Student: The target is a diguanylate cyclase from Rhodanobacteraceae: MSSPPETPPTLPLPAFGGFREAAQACLSMLRARTGIGAWFFTRVDGGDWLVLAAADDCYGVRSGDALKWADSICSRMVRGGPCVVADVSAHAPYATAPIVRHGIGAYLGVPVQLDHGAIGTLCGIDPQMVPVDVERWLPVVQLCAQMLATLWCHDVHLKETQRRAERAELEATTDAMTGIFNRRGWRELLALEEQRCRDEHTTAGVVVVDLDHLKRTNDSQGHSAGDALIQRAAKEICTTVRASDVVARLGGDEFVVLILDVGPTELARQAARIEQALRTAGVAATLGYSWRGPDRDLGEAYREADLLMLDAKRGRHRVAP

The starting minibinder is: MTRREYRRYLFLEMLFSDAQYRFFLAMLRRFAEGDIGARDFQRDWRDFQRDLHRRYRRALARI

Tutor: All structures and binding outcomes here are predictions from modeling, not measurements.

Student: What does Q20L do? The binder's Gln20, in its first helix, rests against the target's Leu151.

Tutor: Predicted affinity increases. Leu20 keeps that contact and adds the target's His154. A nonpolar side chain probably suits this surface better than a polar amide. This variant becomes the reference.

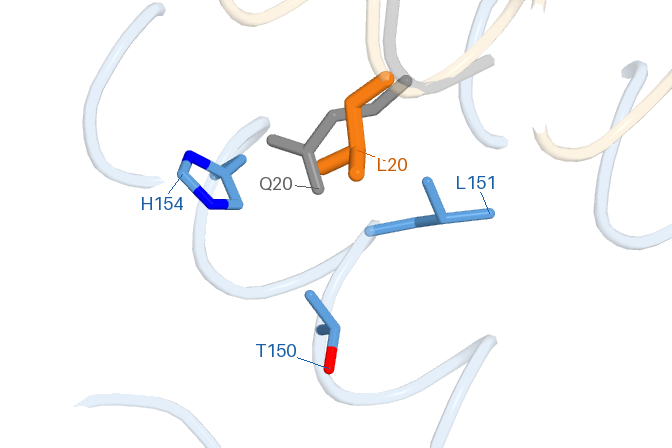
Q20L beside target Thr150, Leu151 and His154, with the old side chain gray, the new one orange and target residues blue. Each close-up shows one of several predicted models, with close polar atoms joined by dashes; only those that persist from model to model count as bonds in the text.

Student: What about Q42K, in the second helix, where Gln42 touches the target's Leu143?

Tutor: Predicted affinity is about the same, so the reference stays. The binder shifts, but Lys42 still meets Leu143, perhaps because its flexible stem can lie there much as glutamine's does.

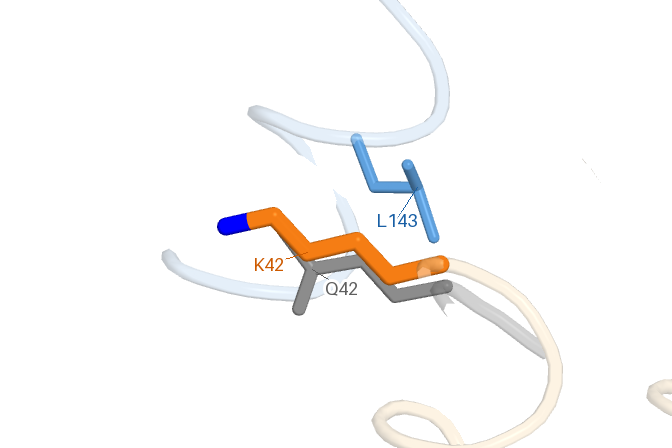
Q42K with target Leu143.

Student: And M14Q+F24Y? Met14 touches target Pro12, Phe16 and Leu158, while Phe24 nestles among target Ala22, Cys26, Met147, Leu148 and Leu151.

Tutor: The pair is expected neither to help nor to hurt, and is not kept. However, the binder sits differently. Gln14 meets target Thr161 and Gln162. Tyr24 hydrogen-bonds to the Met147 backbone and touches Met147, Thr150 and Leu151, leaving the rest of the pocket. Its hydroxyl may fit poorly in that nonpolar hollow.

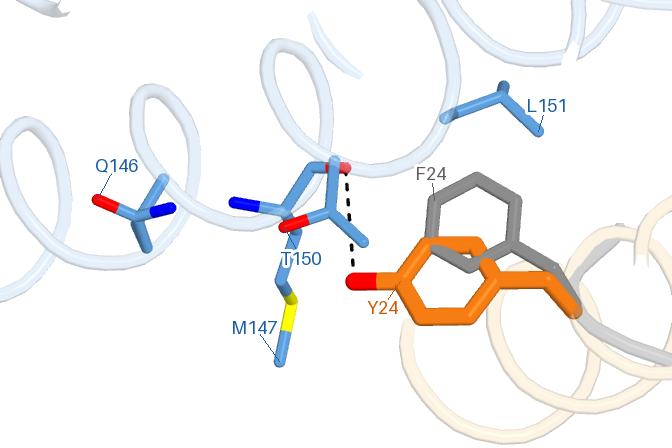
F24Y near target Gln146, Met147, Thr150 and Leu151, with the old binder laid onto the new pose.

Student: How does Y6H+Y21H fare? Tyr6 touches the target's Arg164. Tyr21 touches its Gly18, Phe19, Ala22 and Leu151, and hydrogen-bonds to the Phe19 and Leu151 backbones.

Tutor: Together they are predicted to boost binding, giving a new reference. His6 lies against Arg164, Ala165 and Ala168. His21 retains contact with Gly18 and Leu151 and the bond to Phe19, and gains a hydrogen bond to target Asp155. The smaller polar rings may fit better, though neither swap can be credited alone.

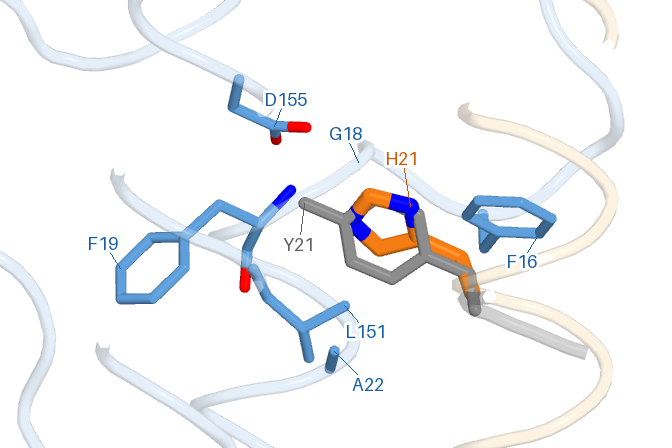
Y21H among target Phe16, Gly18, Phe19, Ala22, Leu151 and Asp155.

Student: Now R22Y+L25D. The binder's Arg22 has no lasting partner, and its Leu25 leans on target Glu21 and Ala22.

Tutor: Predicted affinity decreases, and the reference stands. Tyr22 reaches target Phe16, but Asp25 makes no stable contact, and the binder's His21 loses its bond to Phe19. Trading a nonpolar contact for a negative charge near Glu21 is a plausible cause, although Tyr22 could contribute.

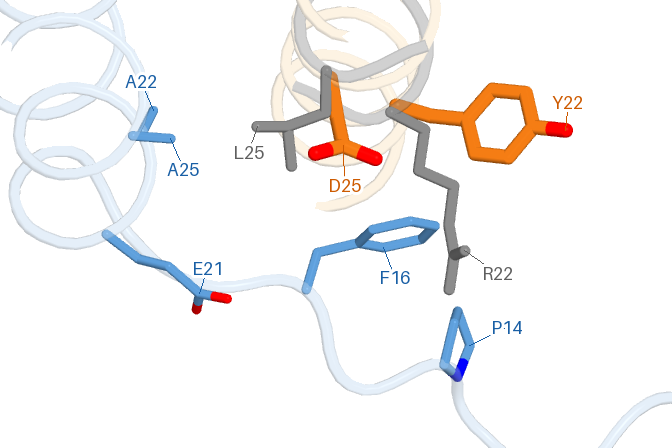
R22Y+L25D near target Pro14, Phe16, Glu21, Ala22 and Ala25.

Student: What happens with Q42W, again replacing the glutamine against target Leu143?

Tutor: It is predicted to diminish binding sharply, and is dropped. No reliable placement emerges, so the new contacts are unknown. Since lysine is tolerated, the rigid bulk of tryptophan may be the problem.

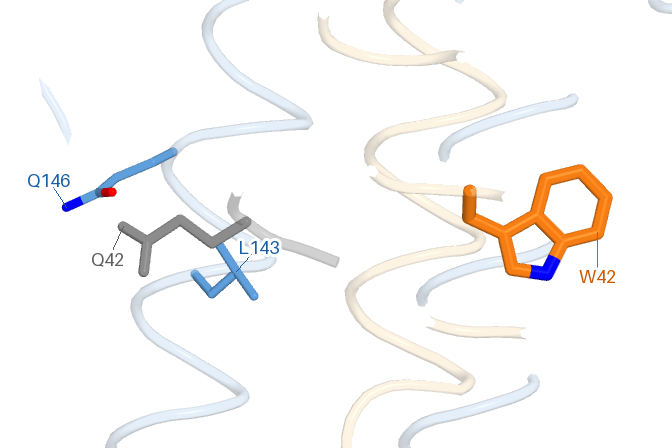
Q42W near target Leu143 and Gln146, with the variant laid onto the reference pose.

Student: And M14G? In the current reference, Met14 touches target Leu11.

Tutor: Predicted affinity hardly moves, so Met14 stays. Gly14 only grazes target Leu158, while the binder's His21 trades Phe19 and Leu151 for target Glu21 and Ala22. Methionine's partners near the target's N-terminus vary between models, suggesting that it is no firm anchor.

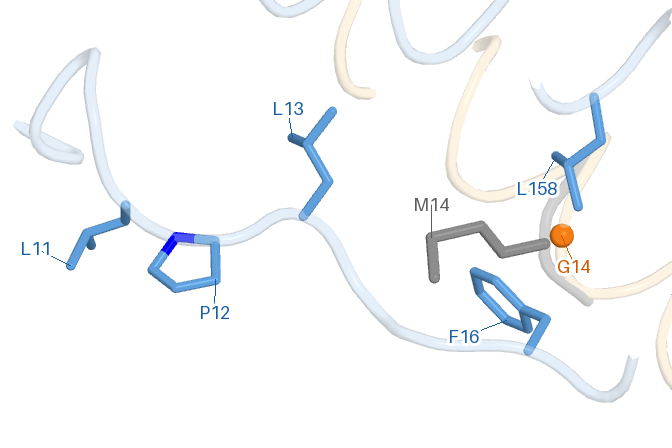
M14G with target Leu11, Pro12, Leu13, Phe16 and Leu158.

Student: What of S17N+Q42R? Ser17 just brushes target His154, Asp155 and Leu158, and Gln42 sits against Leu143.

Tutor: This pair is expected to help, and it becomes the reference. Asn17 settles against Leu158. Arg42 keeps Leu143 and hydrogen-bonds to the backbone of target Pro139, while the binder's Glu13 gains packing against target His157. Both longer side chains may bridge small gaps, but their contributions cannot be separated.

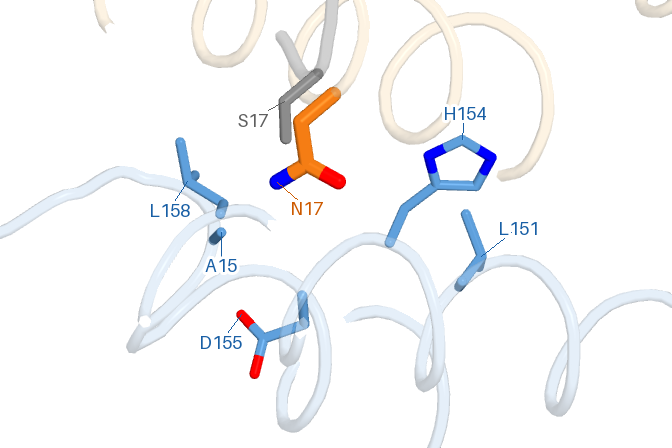
S17N near target Ala15, Leu151, His154, Asp155 and Leu158.

Student: Consider R3K+F24Y. Arg3 touches target Glu169 and Ala172 and forms a salt bridge with Glu188. Phe24 fills its pocket between Ala22, Cys26, Met147, Leu148 and Leu151.

Tutor: Predicted affinity decreases steeply, with no trustworthy pose, so neither swap is kept. Lysine preserves the charge, which makes the hydroxyl in the pocket my stronger suspect, though either swap could matter.

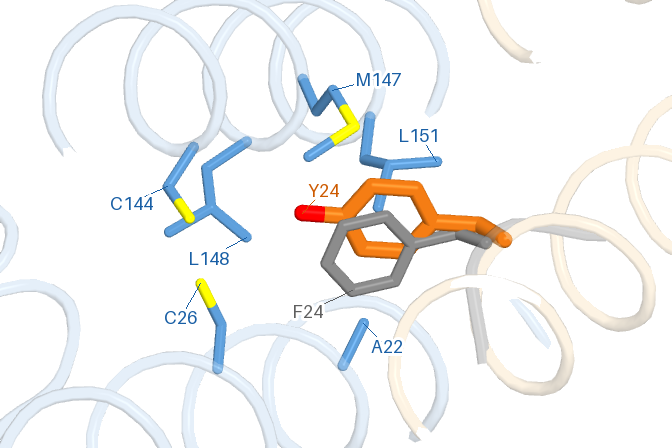
F24Y among target Ala22, Cys26, Cys144, Met147, Leu148 and Leu151, with the variant laid onto the reference pose.

Student: How about W45Y? Trp45, on the second helix, covers target Met147, Thr150 and Leu151.

Tutor: That is expected to hurt badly, and Trp45 stays. The binder shifts, and Tyr45 touches Met147 and hydrogen-bonds to Thr150 but loses Leu151. The new bond apparently cannot replace the broad nonpolar coverage of the larger ring.

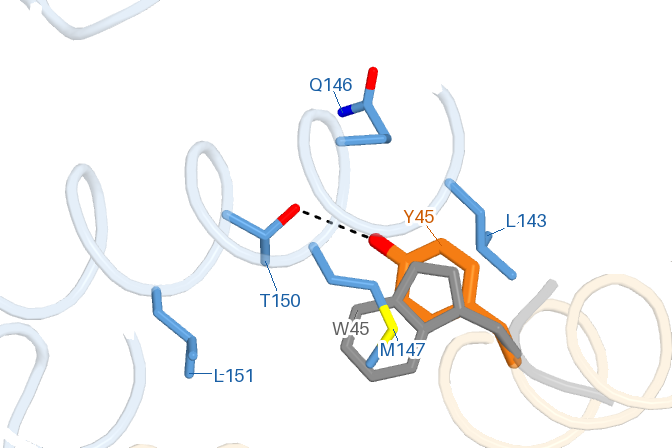
W45Y beside target Leu143, Gln146, Met147, Thr150 and Leu151.

Student: And F24Y+A32G? Phe24 occupies the same pocket, and Ala32 makes a backbone hydrogen bond with target Arg33.

Tutor: The variant is predicted to diminish binding greatly and is set aside. Its placement is too uncertain to read contacts from. Glycine could still make a backbone bond but may loosen the helix, while tyrosine may crowd the pocket.

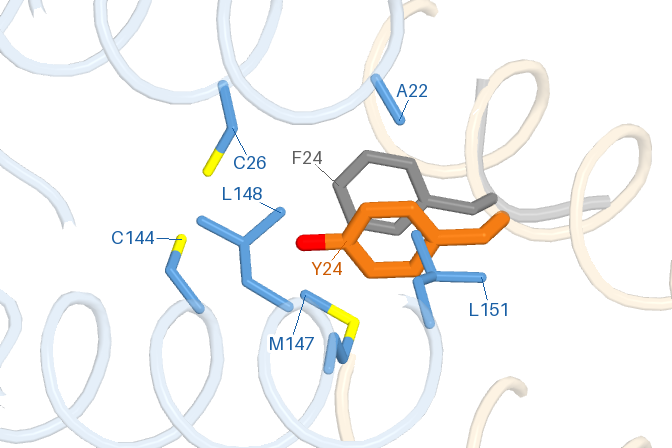
F24Y with target Ala22, Cys26, Cys144, Met147, Leu148 and Leu151, with the variant overlaid on the reference pose.

Student: What does L25R+F31L do? Leu25 touches target Ala22. Phe31 lies against target Met29 and Val140, with a backbone hydrogen bond to Arg33.

Tutor: Predicted affinity is essentially unchanged, as is the reference. Leu31 preserves those contacts. Arg25 forms a salt bridge with target Glu21, touches Leu13, Pro14 and Phe16, and bonds to the Pro14 backbone. But the binder shifts: its Phe41 and Arg42 lose Leu143, and Phe41 also loses Met147. Gains and losses may cancel.

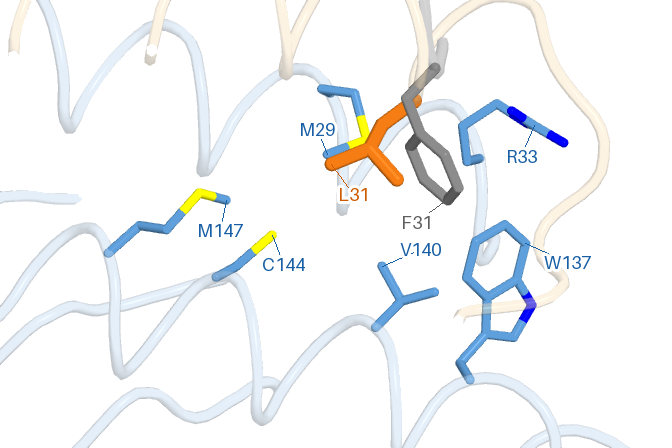
F31L near target Met29, Arg33, Trp137, Val140, Cys144 and Met147.

Student: Then what about F24Y+L25R, changing the pocket phenylalanine and the leucine against target Ala22?

Tutor: A large decrease in predicted affinity follows, with no dependable pose, so the reference holds. Arg25 is tolerated alongside Leu31, which points toward Tyr24. Still, Tyr24 never appears alone, and it is neutral with Gln14 on an earlier reference, where the binder finds another pose.

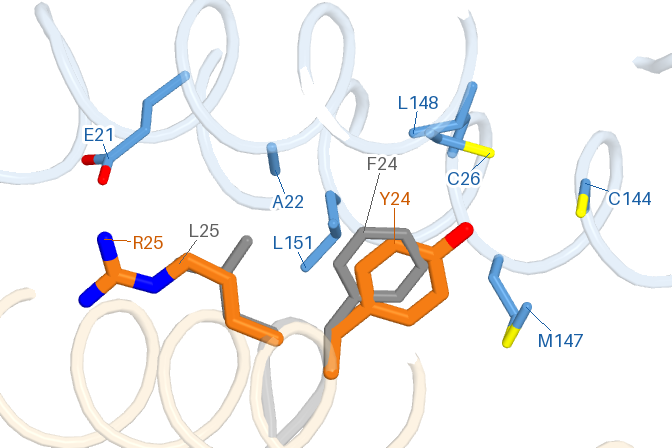
F24Y+L25R near target Glu21, Ala22, Cys26, Met147, Leu148 and Leu151, with the variant laid onto the reference pose.

Student: And M14A+F24L? Met14 now touches target Leu13, and Phe24 has its usual pocket partners.

Tutor: These swaps are expected to hurt considerably and are not carried forward. The binder adopts another pose, with Ala14 skimming target Leu158 and Thr161. Leu24 touches Met147, Thr150 and Leu151 but misses Ala22, Cys26 and Leu148. Since glycine is tolerated at position 14, an underfilled pocket seems the likelier cause.

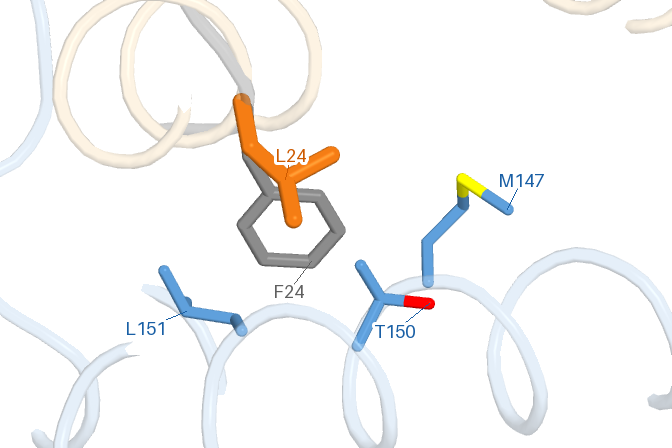
F24L beside target Met147, Thr150 and Leu151, with the old binder laid onto the new pose.

Student: What comes of L28G+A38T? Leu28 rests on target Ala25, Cys26 and Met29. Ala38, in the second helix, makes only glancing contact with target Val140 and Leu143.

Tutor: Predicted affinity decreases drastically, and Leu28 and Ala38 stay. The model cannot place this binder with confidence. Glycine removes a nonpolar side chain and may weaken the helix, though branched threonine could also interfere.

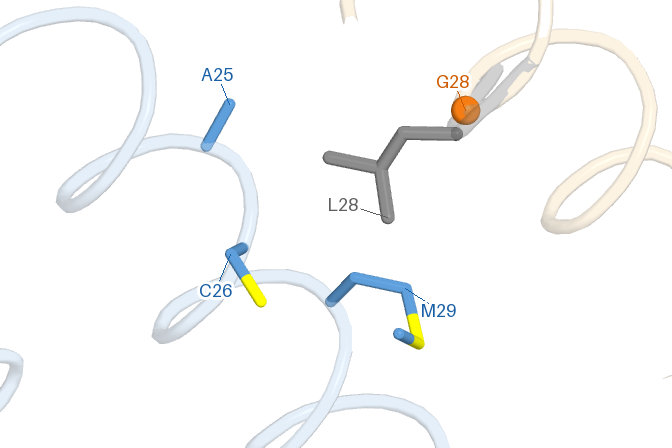
L28G near target Ala25, Cys26 and Met29, with the variant laid onto the reference pose.

Student: And R46D? The binder's Arg46 has no regular contact with the target.

Tutor: It is predicted to leave binding about level, and is not adopted. Asp46 finds no partner either, which may be why reversing the charge matters little. Elsewhere, the binder's Arg7 picks up target Pro9, and Arg42 bonds to target Gln146.

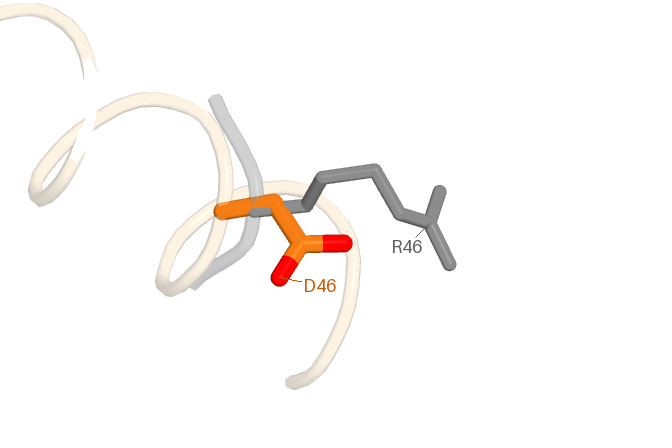
R46D, with no target residue close enough to be drawn.

Student: Which design is best overall?

Tutor: The one carrying Y6H+S17N+Q20L+Y21H+Q42R. Its predicted affinity is far above that of the start, and its interface is modeled with confidence.

Its sequence is: MTRREHRRYLFLEMLFNDALHRFFLAMLRRFAEGDIGARDFRRDWRDFQRDLHRRYRRALARI

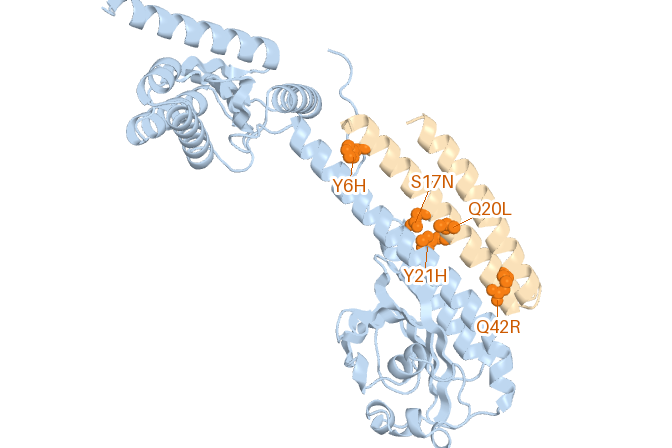
The final complex, with the target pale blue, the binder pale orange and side chains that differ from the start as orange spheres.

Student: So what does this target want from a binder?

Tutor: The predictions favor a nonpolar core: the binder's Phe24 in the pocket between target Ala22, Cys26, Met147, Leu148 and Leu151, Leu28 against Ala25, Cys26 and Met29, and the broad Trp45 over Met147, Thr150 and Leu151. Leu20 extends that core toward His154, and Phe31 and Phe41 add nonpolar contacts.

Around it, they favor polar side chains that reach a partner, with His6 and His21 supported as one pair and Asn17 and Arg42 as another. The binder's Arg3 and Arg7 meet target glutamates, and its Tyr9 and Glu13 bond to target His157. Positions 14 and 46 look permissive.

They disfavor tryptophan at 42 and tyrosine at 45. On the less certain evidence of paired swaps, they also warn against tyrosine or leucine at 24, aspartate at 25 and glycine at 28.